# Substitutions in a minibinder against competence protein ComFB

The target was competence protein ComFB from Spirochaetota.

Target sequence: MNEIKNEVEEVVFQELEKKLNAISDEDICKCKDCVRDMACYALNQIRPRYTVSLLGSLYTRAETDTLINDIQDIVGKAIEKISQNPLHNKS

Starting binder sequence: QNILNSNLIPHKLSKKEAKLGLKLLKKQVKYKIKMAKKYGAPRSERLYYIKTVKIIVAILIKNNPKDKKFVRRALRVYRRLKRALQ

Predicted structure:
Amino acid sequence: MNEIKNEVEEVVFQELEKKLNAISDEDICKCKDCVRDMACYALNQIRPRYTVSLLGSLYTRAETDTLINDIQDIVGKAIEKISQNPLHNKS
Amino acid sequence: QNILNSNLIPHKLSKKEAKLGLKLLKKQVKYKIKMAKKYGAPRSERLYYIKTVKIIVAILIKNNPKDKKFVRRALRVYRRLKRALQ
Repeated sequence: MNEIKNEVEEVVFQELEKKLNAISDEDICKCKDCVRDMACYALNQIRPRYTVSLLGSLYTRAETDTLINDIQDIVGKAIEKISQNPLHNKS
Repeated sequence: QNILNSNLIPHKLSKKEAKLGLKLLKKQVKYKIKMAKKYGAPRSERLYYIKTVKIIVAILIKNNPKDKKFVRRALRVYRRLKRALQ
């Protein structure tokens, strides 16, 4: 916990995992590159929130939780965007 | 094809970190109660802080849900804050 940490990353990764697990593997590409693209797409639309202490991290996570609906929407749009143009299918 | 591969696995607090986090939170909550009572705090600020601590306690409990003593202690921090400042 002494390292600099963008608290938004963990929330985005958790929300992405939840949404992808709710979609059948047949309906969407879940390969490593596509999932990384989805995560990057979502993270680039969210202001980073860096912390360096345990208590600071907890307060920042609580603040990020109040924005959870916005983050969920951004993650859903990221899944939609990358699924319409998956890199692994373009040779 | 594994969507849980690499960077997308959620990071959790360790049991040691969760216990330290609760200890630190408890200290800050006690201080905030003391200051709010001594100097007064607007109701909106008190309710916002209560909500913030509720969320933090939920986070701590999620990292240690099977440790019933830890869960009880974490909930007590929230309940004491709510009782004192609500």

All structures and outcomes described here were predicted by computation, not measured in experiments.

## Round 1: N2Q

N2, in the binder's first helix, only grazed target K30. Against the starting design, N2Q was predicted to be equivalent, and it was not kept. The longer amide found no steady partner. Binder L8 and P10 also stopped packing against target F13 and Q14, respectively, at no apparent cost.

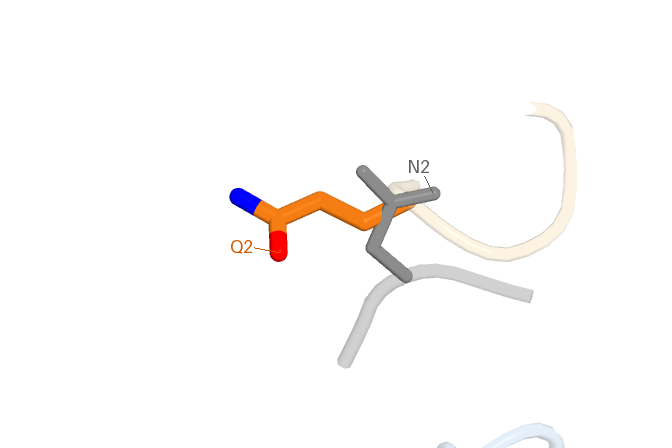
N2Q, with the old side chain gray and the new one orange; target residues, blue in close-ups, are too distant to appear here. In every panel, a dashed line is a polar contact in that particular model; the text follows the consensus of the predictions, so the two can differ.

## Round 2: H11M

H11, in the loop after the binder's first helix, made only slight contact with target E10. The computed verdict on H11M was that it stabilized binding, making this the best design so far.

The binder shifted on the target, and M11 settled against target S57, L58 and R61. Binder I9 gained contacts with target V11 and I68, and the backbone of binder P10 hydrogen-bonded to target Q14, while binder L8 left target F13. The flexible, nonpolar methionine probably anchored the loop by fitting against the leucine and the arginine's hydrocarbon stem.

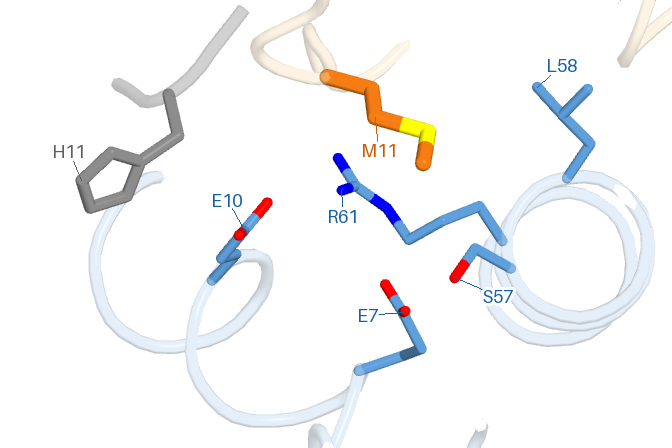
H11M, with the old binder laid onto the new pose, beside target E7, E10, S57, L58 and R61.

## Round 3: M11N

The binder's newly installed M11 lay against target S57, L58 and R61. M11N left the design a weaker binder in the prediction, so methionine stayed. Asparagine only brushed target E10 and R61, and was probably too short and polar to cover the same surface.

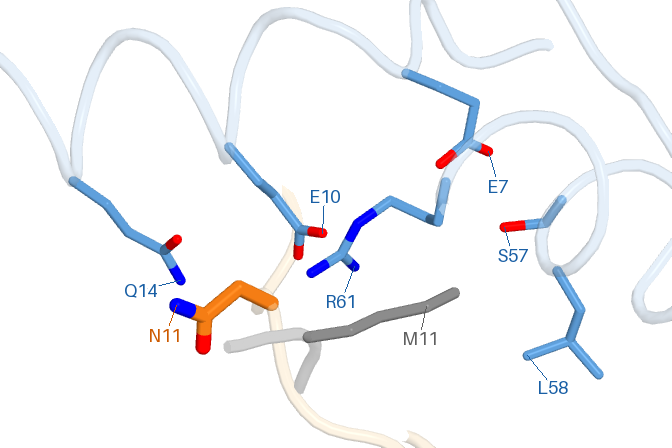
M11N among target E7, E10, Q14, S57, L58 and R61.

## Round 4: P10W

Binder loop residue P10 rested against target Q14 and hydrogen-bonded through its backbone to target Q14 and R61. On this target, P10W was modelled as a probable wash, and proline was retained.

Tryptophan preserved the backbone bonds but did not pack against Q14, while binder I9 and I59 gained contact with target R61. Position 10 seemed to contribute mainly through its backbone, leaving a large ring little to add.

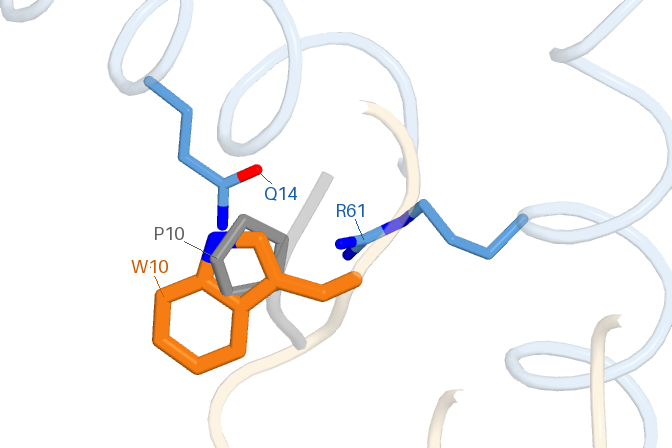
P10W beside target Q14 and R61.

## Round 5: L13F

L13, further along the binder's loop, lightly touched target L54 and L58. With L13F, binding was predicted to suffer, and the substitution was dropped.

Phenylalanine packed against both leucines, and binder I59 met target R61, but binder Q28 lost contact with target Y59. The larger ring may have improved its local fit at the expense of the neighboring helix. A substitution therefore had to be judged across the whole interface.

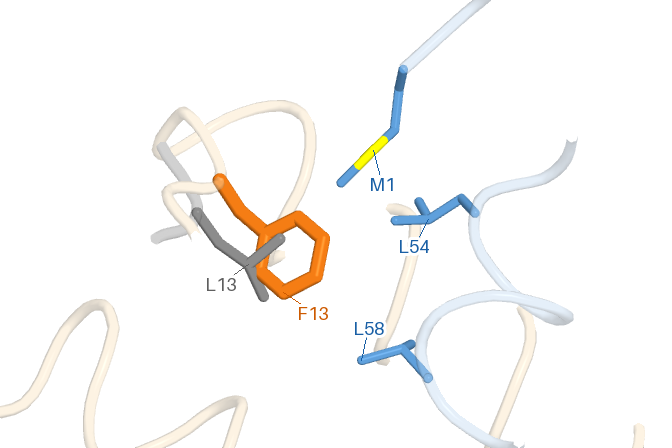
L13F with target M1, L54 and L58.

## Round 6: K12M

Binder loop residue K12 had only a glancing contact with target E10. Compared with the best design so far, K12M was computed to be equivalent and was not adopted. Methionine touched E10 just as lightly. Although lysine and glutamate carry opposite charges, this pair apparently contributed little.

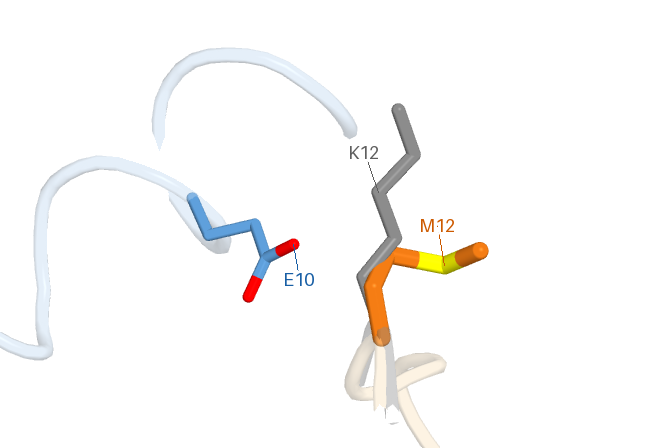
K12M near target E10.

## Round 7: I59M

I59, in the binder's third helix, skimmed target L58 and R61. The prediction classed I59M as neutral for binding, so it was not carried forward from this round. Methionine made fuller contact with target R61 and A62, but any benefit may have been offset by the cost of ordering a more flexible side chain.

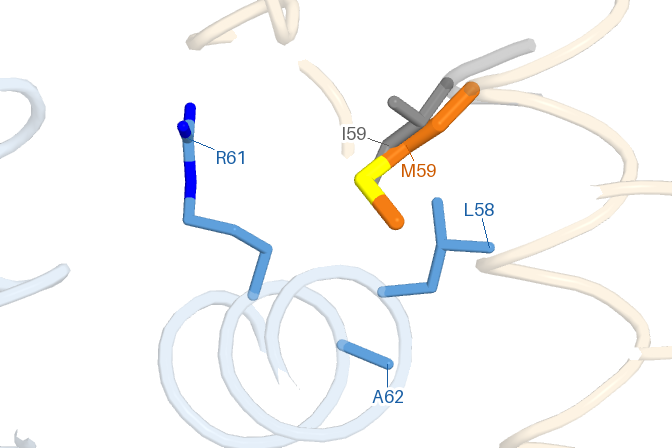
I59M alongside target L58, R61 and A62.

## Round 8: Y49F

Y49, in the binder's third helix, lay against target Y59 and hydrogen-bonded to it. Y49F was predicted to leave an equally good binder, and tyrosine stayed.

Without the hydroxyl, the hydrogen bond disappeared and the ring scarcely reached Y59. Binder Q28 also lost that target residue, while binder I59 gained target R61. The bond may have been worth little overall, since polar groups must give up water to pair with each other.

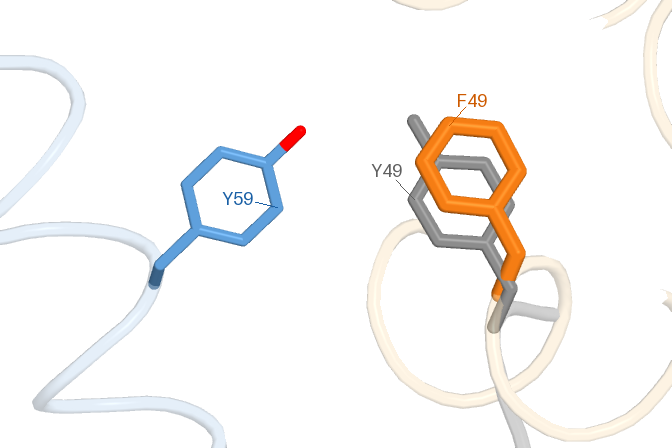
Y49F next to target Y59.

## Round 9: T52I

T52, also in the binder's third helix, contacted target Y59. T52I was modelled as a probable improvement on the target and joined H11M in the best design so far.

Isoleucine kept the Y59 contact and extended to target A62 and E63. Elsewhere, binder K51 met target T66, and binder P10 lost its backbone bond to target Q14. Threonine and isoleucine both branch near the backbone, so the gain likely came from laying more nonpolar surface along the target helix with a similar shape.

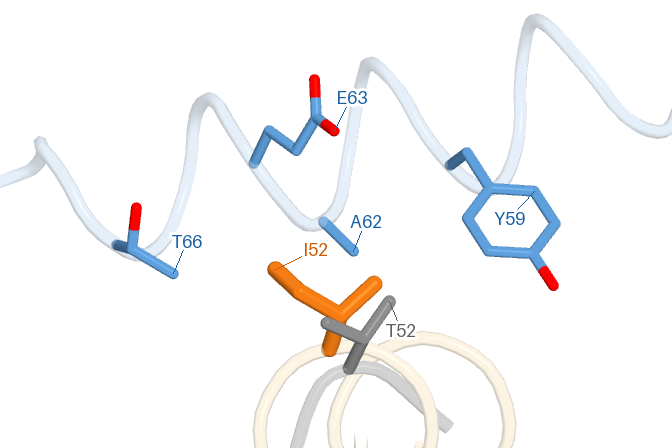
T52I with target Y59, A62, E63 and T66.

## Round 10: M11H

Binder M11 still rested on target S57, L58 and R61 when M11H restored the starting residue. Predicted binding suffered greatly, and methionine was retained.

Histidine hydrogen-bonded to target S57 and R61 and still packed against R61, but no longer reached L58. Together with the asparagine result, this suggested that the site rewarded nonpolar coverage, which new hydrogen bonds could not replace.

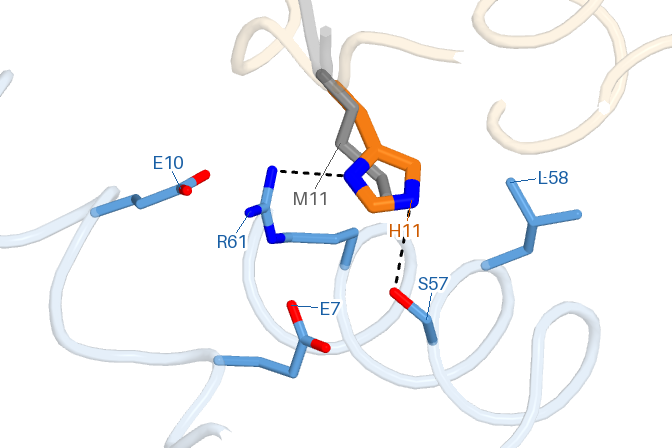
M11H among target E7, E10, S57, L58 and R61.

## Round 11: Y48R

Y48, in the binder's third helix, made marginal contact with target E63 and T66. Relative to the best design so far, Y48R was predicted to be equivalent and was set aside. Arginine remained just as peripheral and formed no steady salt bridge with E63. Placing an opposite charge nearby was apparently not enough.

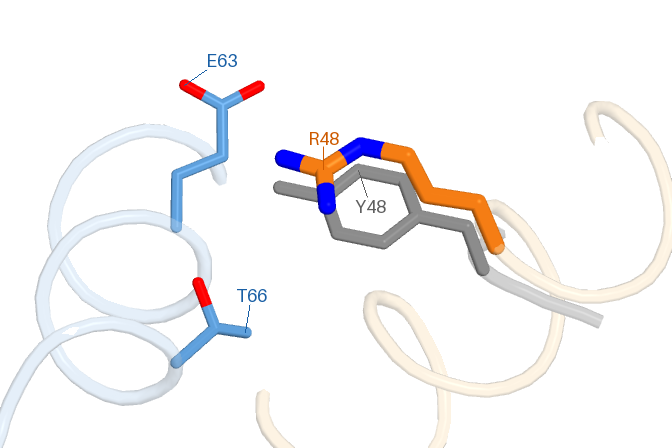
Y48R near target E63 and T66.

## Round 12: Q28I

Q28, in the binder's second helix, leaned against target Y59. Q28I was computed to destabilize binding and was rejected. Isoleucine contacted target L55 instead of Y59. Its shorter, branched side chain probably could not reach the tyrosine, and the new nonpolar contact did not appear to compensate.

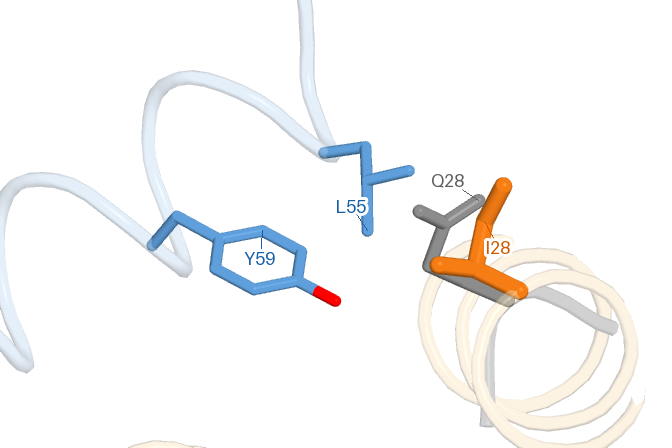
Q28I beside target L55 and Y59.

## Round 13: L24I

L24, a turn earlier in the same binder helix, sat against target L55. L24I produced a weaker predicted binder, so leucine stayed.

Isoleucine still contacted L55, but binder Q28 switched from target Y59 to L55, while binder P10 regained packing and a backbone bond with target Q14. Moving the side chain's branch point may have altered how the helix sat. As in the previous round, the decline accompanied position 28 losing the target tyrosine.

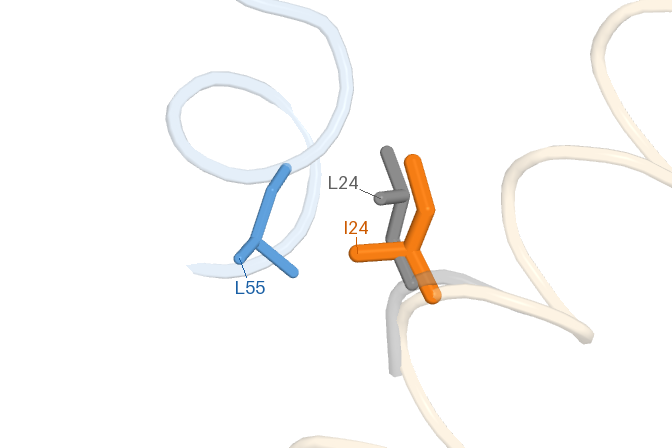
L24I next to target L55.

## Round 14: Q28H

Binder Q28, still resting against target Y59, was next replaced by histidine. On the target, Q28H was a probable improvement by computation, and it entered the best design so far.

Histidine contacted both target L55 and Y59 and hydrogen-bonded to Y59. Its compact, polar ring seemed to suit the site by offering a flat surface for packing together with a nitrogen to partner the tyrosine.

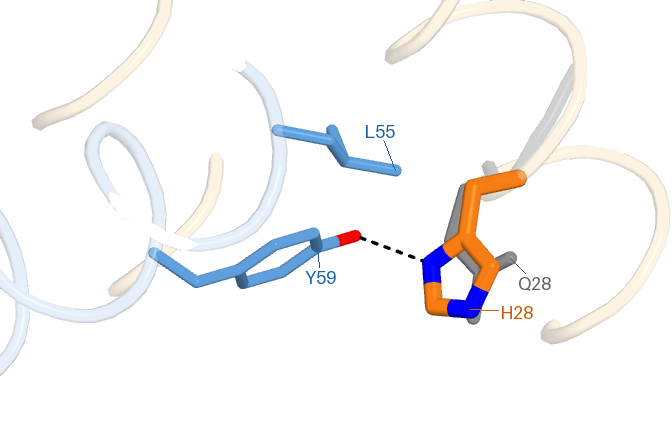
Q28H with target L55 and Y59.

## Round 15: P10D

The backbone of binder P10 was hydrogen-bonded to target Q14 and R61. With P10D, binding was expected to be essentially unaffected, and proline remained. Aspartate made the same backbone bonds. Three very different residues had now performed alike here, supporting the idea that the backbone did the work.

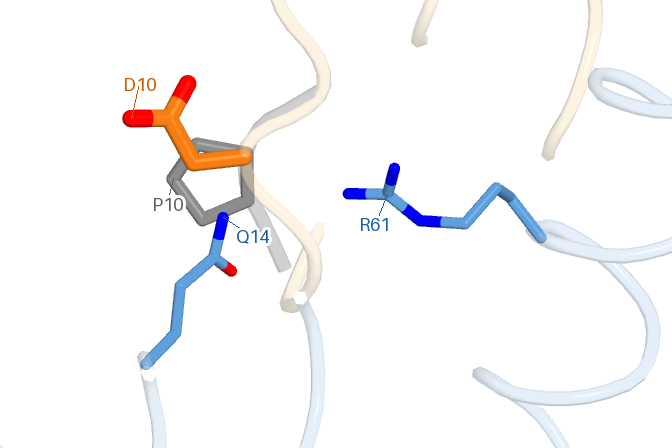
P10D beside target Q14 and R61.

## Round 16: N7A+I59M

Binder loop residue N7 grazed target D65, while binder I59 by now lay against target R61. Against the best design so far, N7A+I59M was predicted to be better, and both substitutions were carried forward.

Binder A7 still only grazed D65, whereas M59 covered target R61 and A62. Binder L8 gained a backbone hydrogen bond to target D65, and binder L24 reached target L54. A better-seated loop and broader helix packing may both have helped. Neither substitution could be credited alone, because I59M had been neutral in an earlier design and N7A was never tried separately.

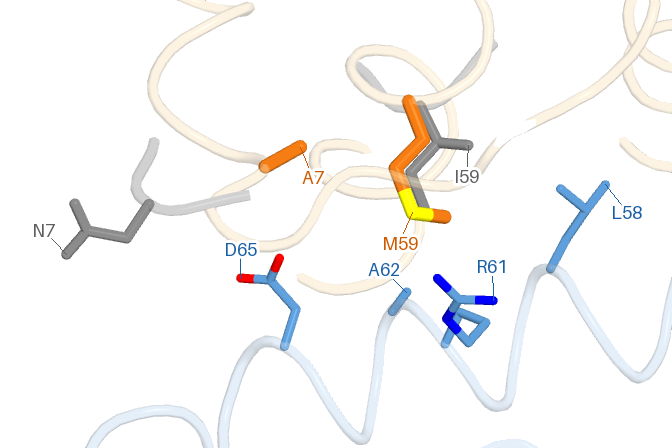
N7A+I59M with target L58, R61, A62 and D65.

## Round 17: I56M

I56, in the binder's third helix, nestled against target L58, Y59 and A62. The predicted effect of I56M was to destabilize binding, and it was discarded.

Methionine kept L58 and Y59 but lost A62. Binder H28 lost both its packing and its hydrogen bond with target Y59, and binder Y49 lost its bond there too. Binder Y48 gained a hydrogen bond to target E63, and binder K51 met target T66. Isoleucine's compact shape probably supported an arrangement around the target tyrosine that mattered more than these outer contacts.

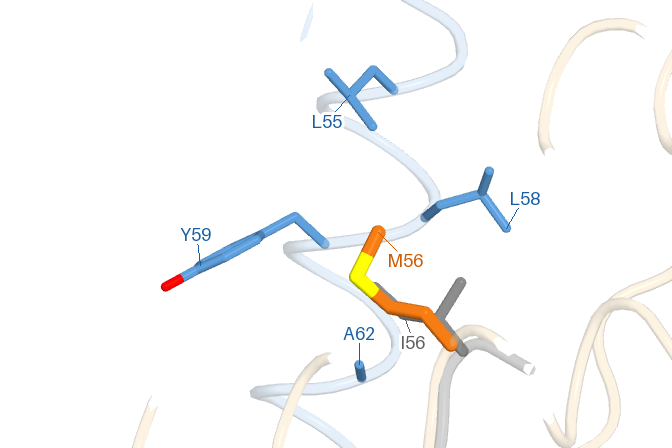
I56M among target L55, L58, Y59 and A62.

## Round 18: L60P

L60, a turn further along that binder helix, contacted target L58. L60P left a far weaker binder in the prediction and was not kept. Proline made no steady contact with the target. It also lacks the backbone NH needed for helical hydrogen bonding, so it may have distorted the helix as well as removing a nonpolar contact.

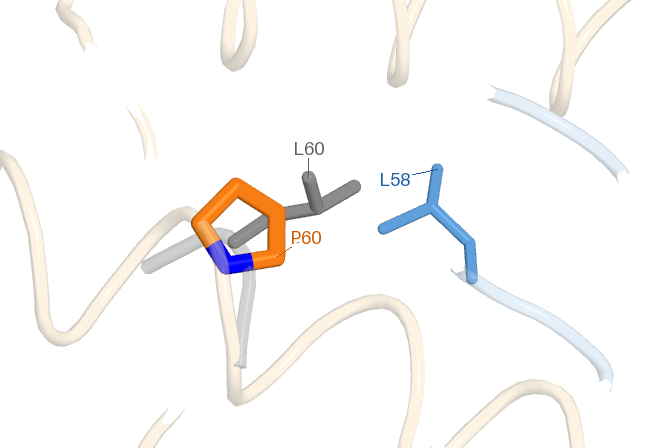
L60P near target L58.

## Round 19: H28F

Binder H28 bridged target L55 and Y59 and hydrogen-bonded to the latter. H28F was modelled as a probable impairment, and a large one, so histidine stayed.

Phenylalanine packed against both residues but could not make the hydrogen bond, and binder Y49 also lost its bond to target Y59. Binder Y48 again bonded to target E63 and binder K51 touched target T66, without rescuing the design. The larger, nonpolar ring may have crowded the target tyrosine and left its hydroxyl without a partner.

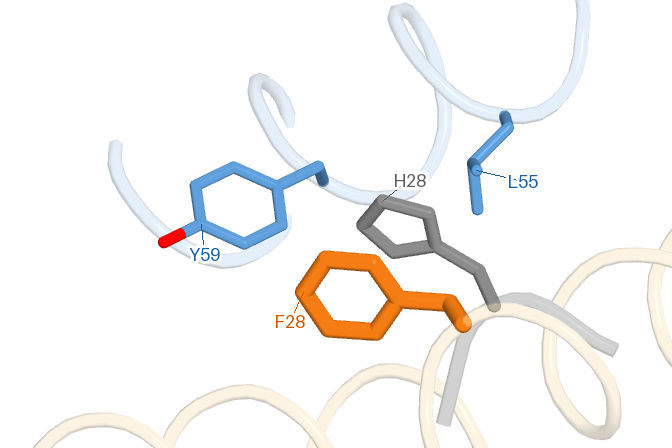
H28F beside target L55 and Y59.

## The final design: N7A+H11M+Q28H+T52I+I59M

The best design in the series came from round 16. It was predicted to bind far better than the starting design, and its interface was modelled with confidence.

Final binder sequence: QNILNSALIPMKLSKKEAKLGLKLLKKHVKYKIKMAKKYGAPRSERLYYIKIVKIIVAMLIKNNPKDKKFVRRALRVYRRLKRALQ

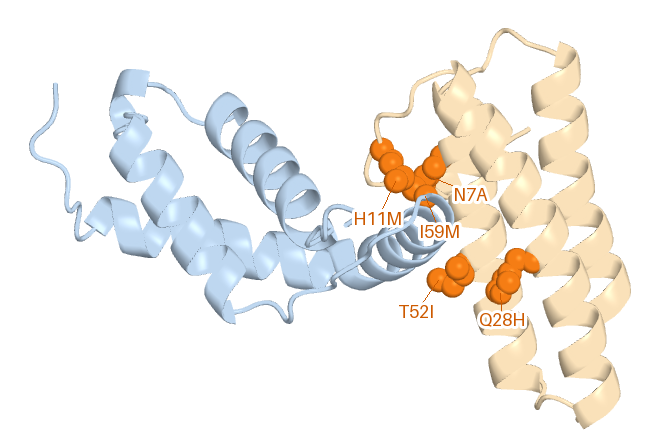
The whole final complex, with the target pale blue, the binder pale orange and the side chains that differ from the start as orange spheres.

## What the predictions favored against ComFB

The predictions favored close nonpolar packing along the target's helical surface at L54, L55, L58, Y59 and A62. The binder supplied it through L20, L24 and L25 in its second helix and I52, I55, I56, M59 and L60 in its third. Shape mattered as well as greasiness: leucine was preferred to isoleucine at binder position 24, isoleucine to threonine at 52, and isoleucine to methionine at 56. Target Y59 also appeared to want a polar partner, best provided among the residues tried by histidine at binder position 28.

In the binder's loop, the predictions favored methionine at position 11, lying across target S57, L58 and R61. Binder I9 added packing against target V11, T64, D65 and I68, and the backbone of binder residues 8 to 10 hydrogen-bonded to target D65, Q14 and R61. The substitutions tried at binder positions 2, 10, 12, 48 and 49 made little predicted difference.

The binder changes to avoid, according to the predictions, were polar residues at 11, a bulky ring at 13, purely nonpolar side chains at 28 and proline within the helix at 60. Extra contacts at the edge of the interface did not appear to repay a disturbed fit around target L58 and Y59.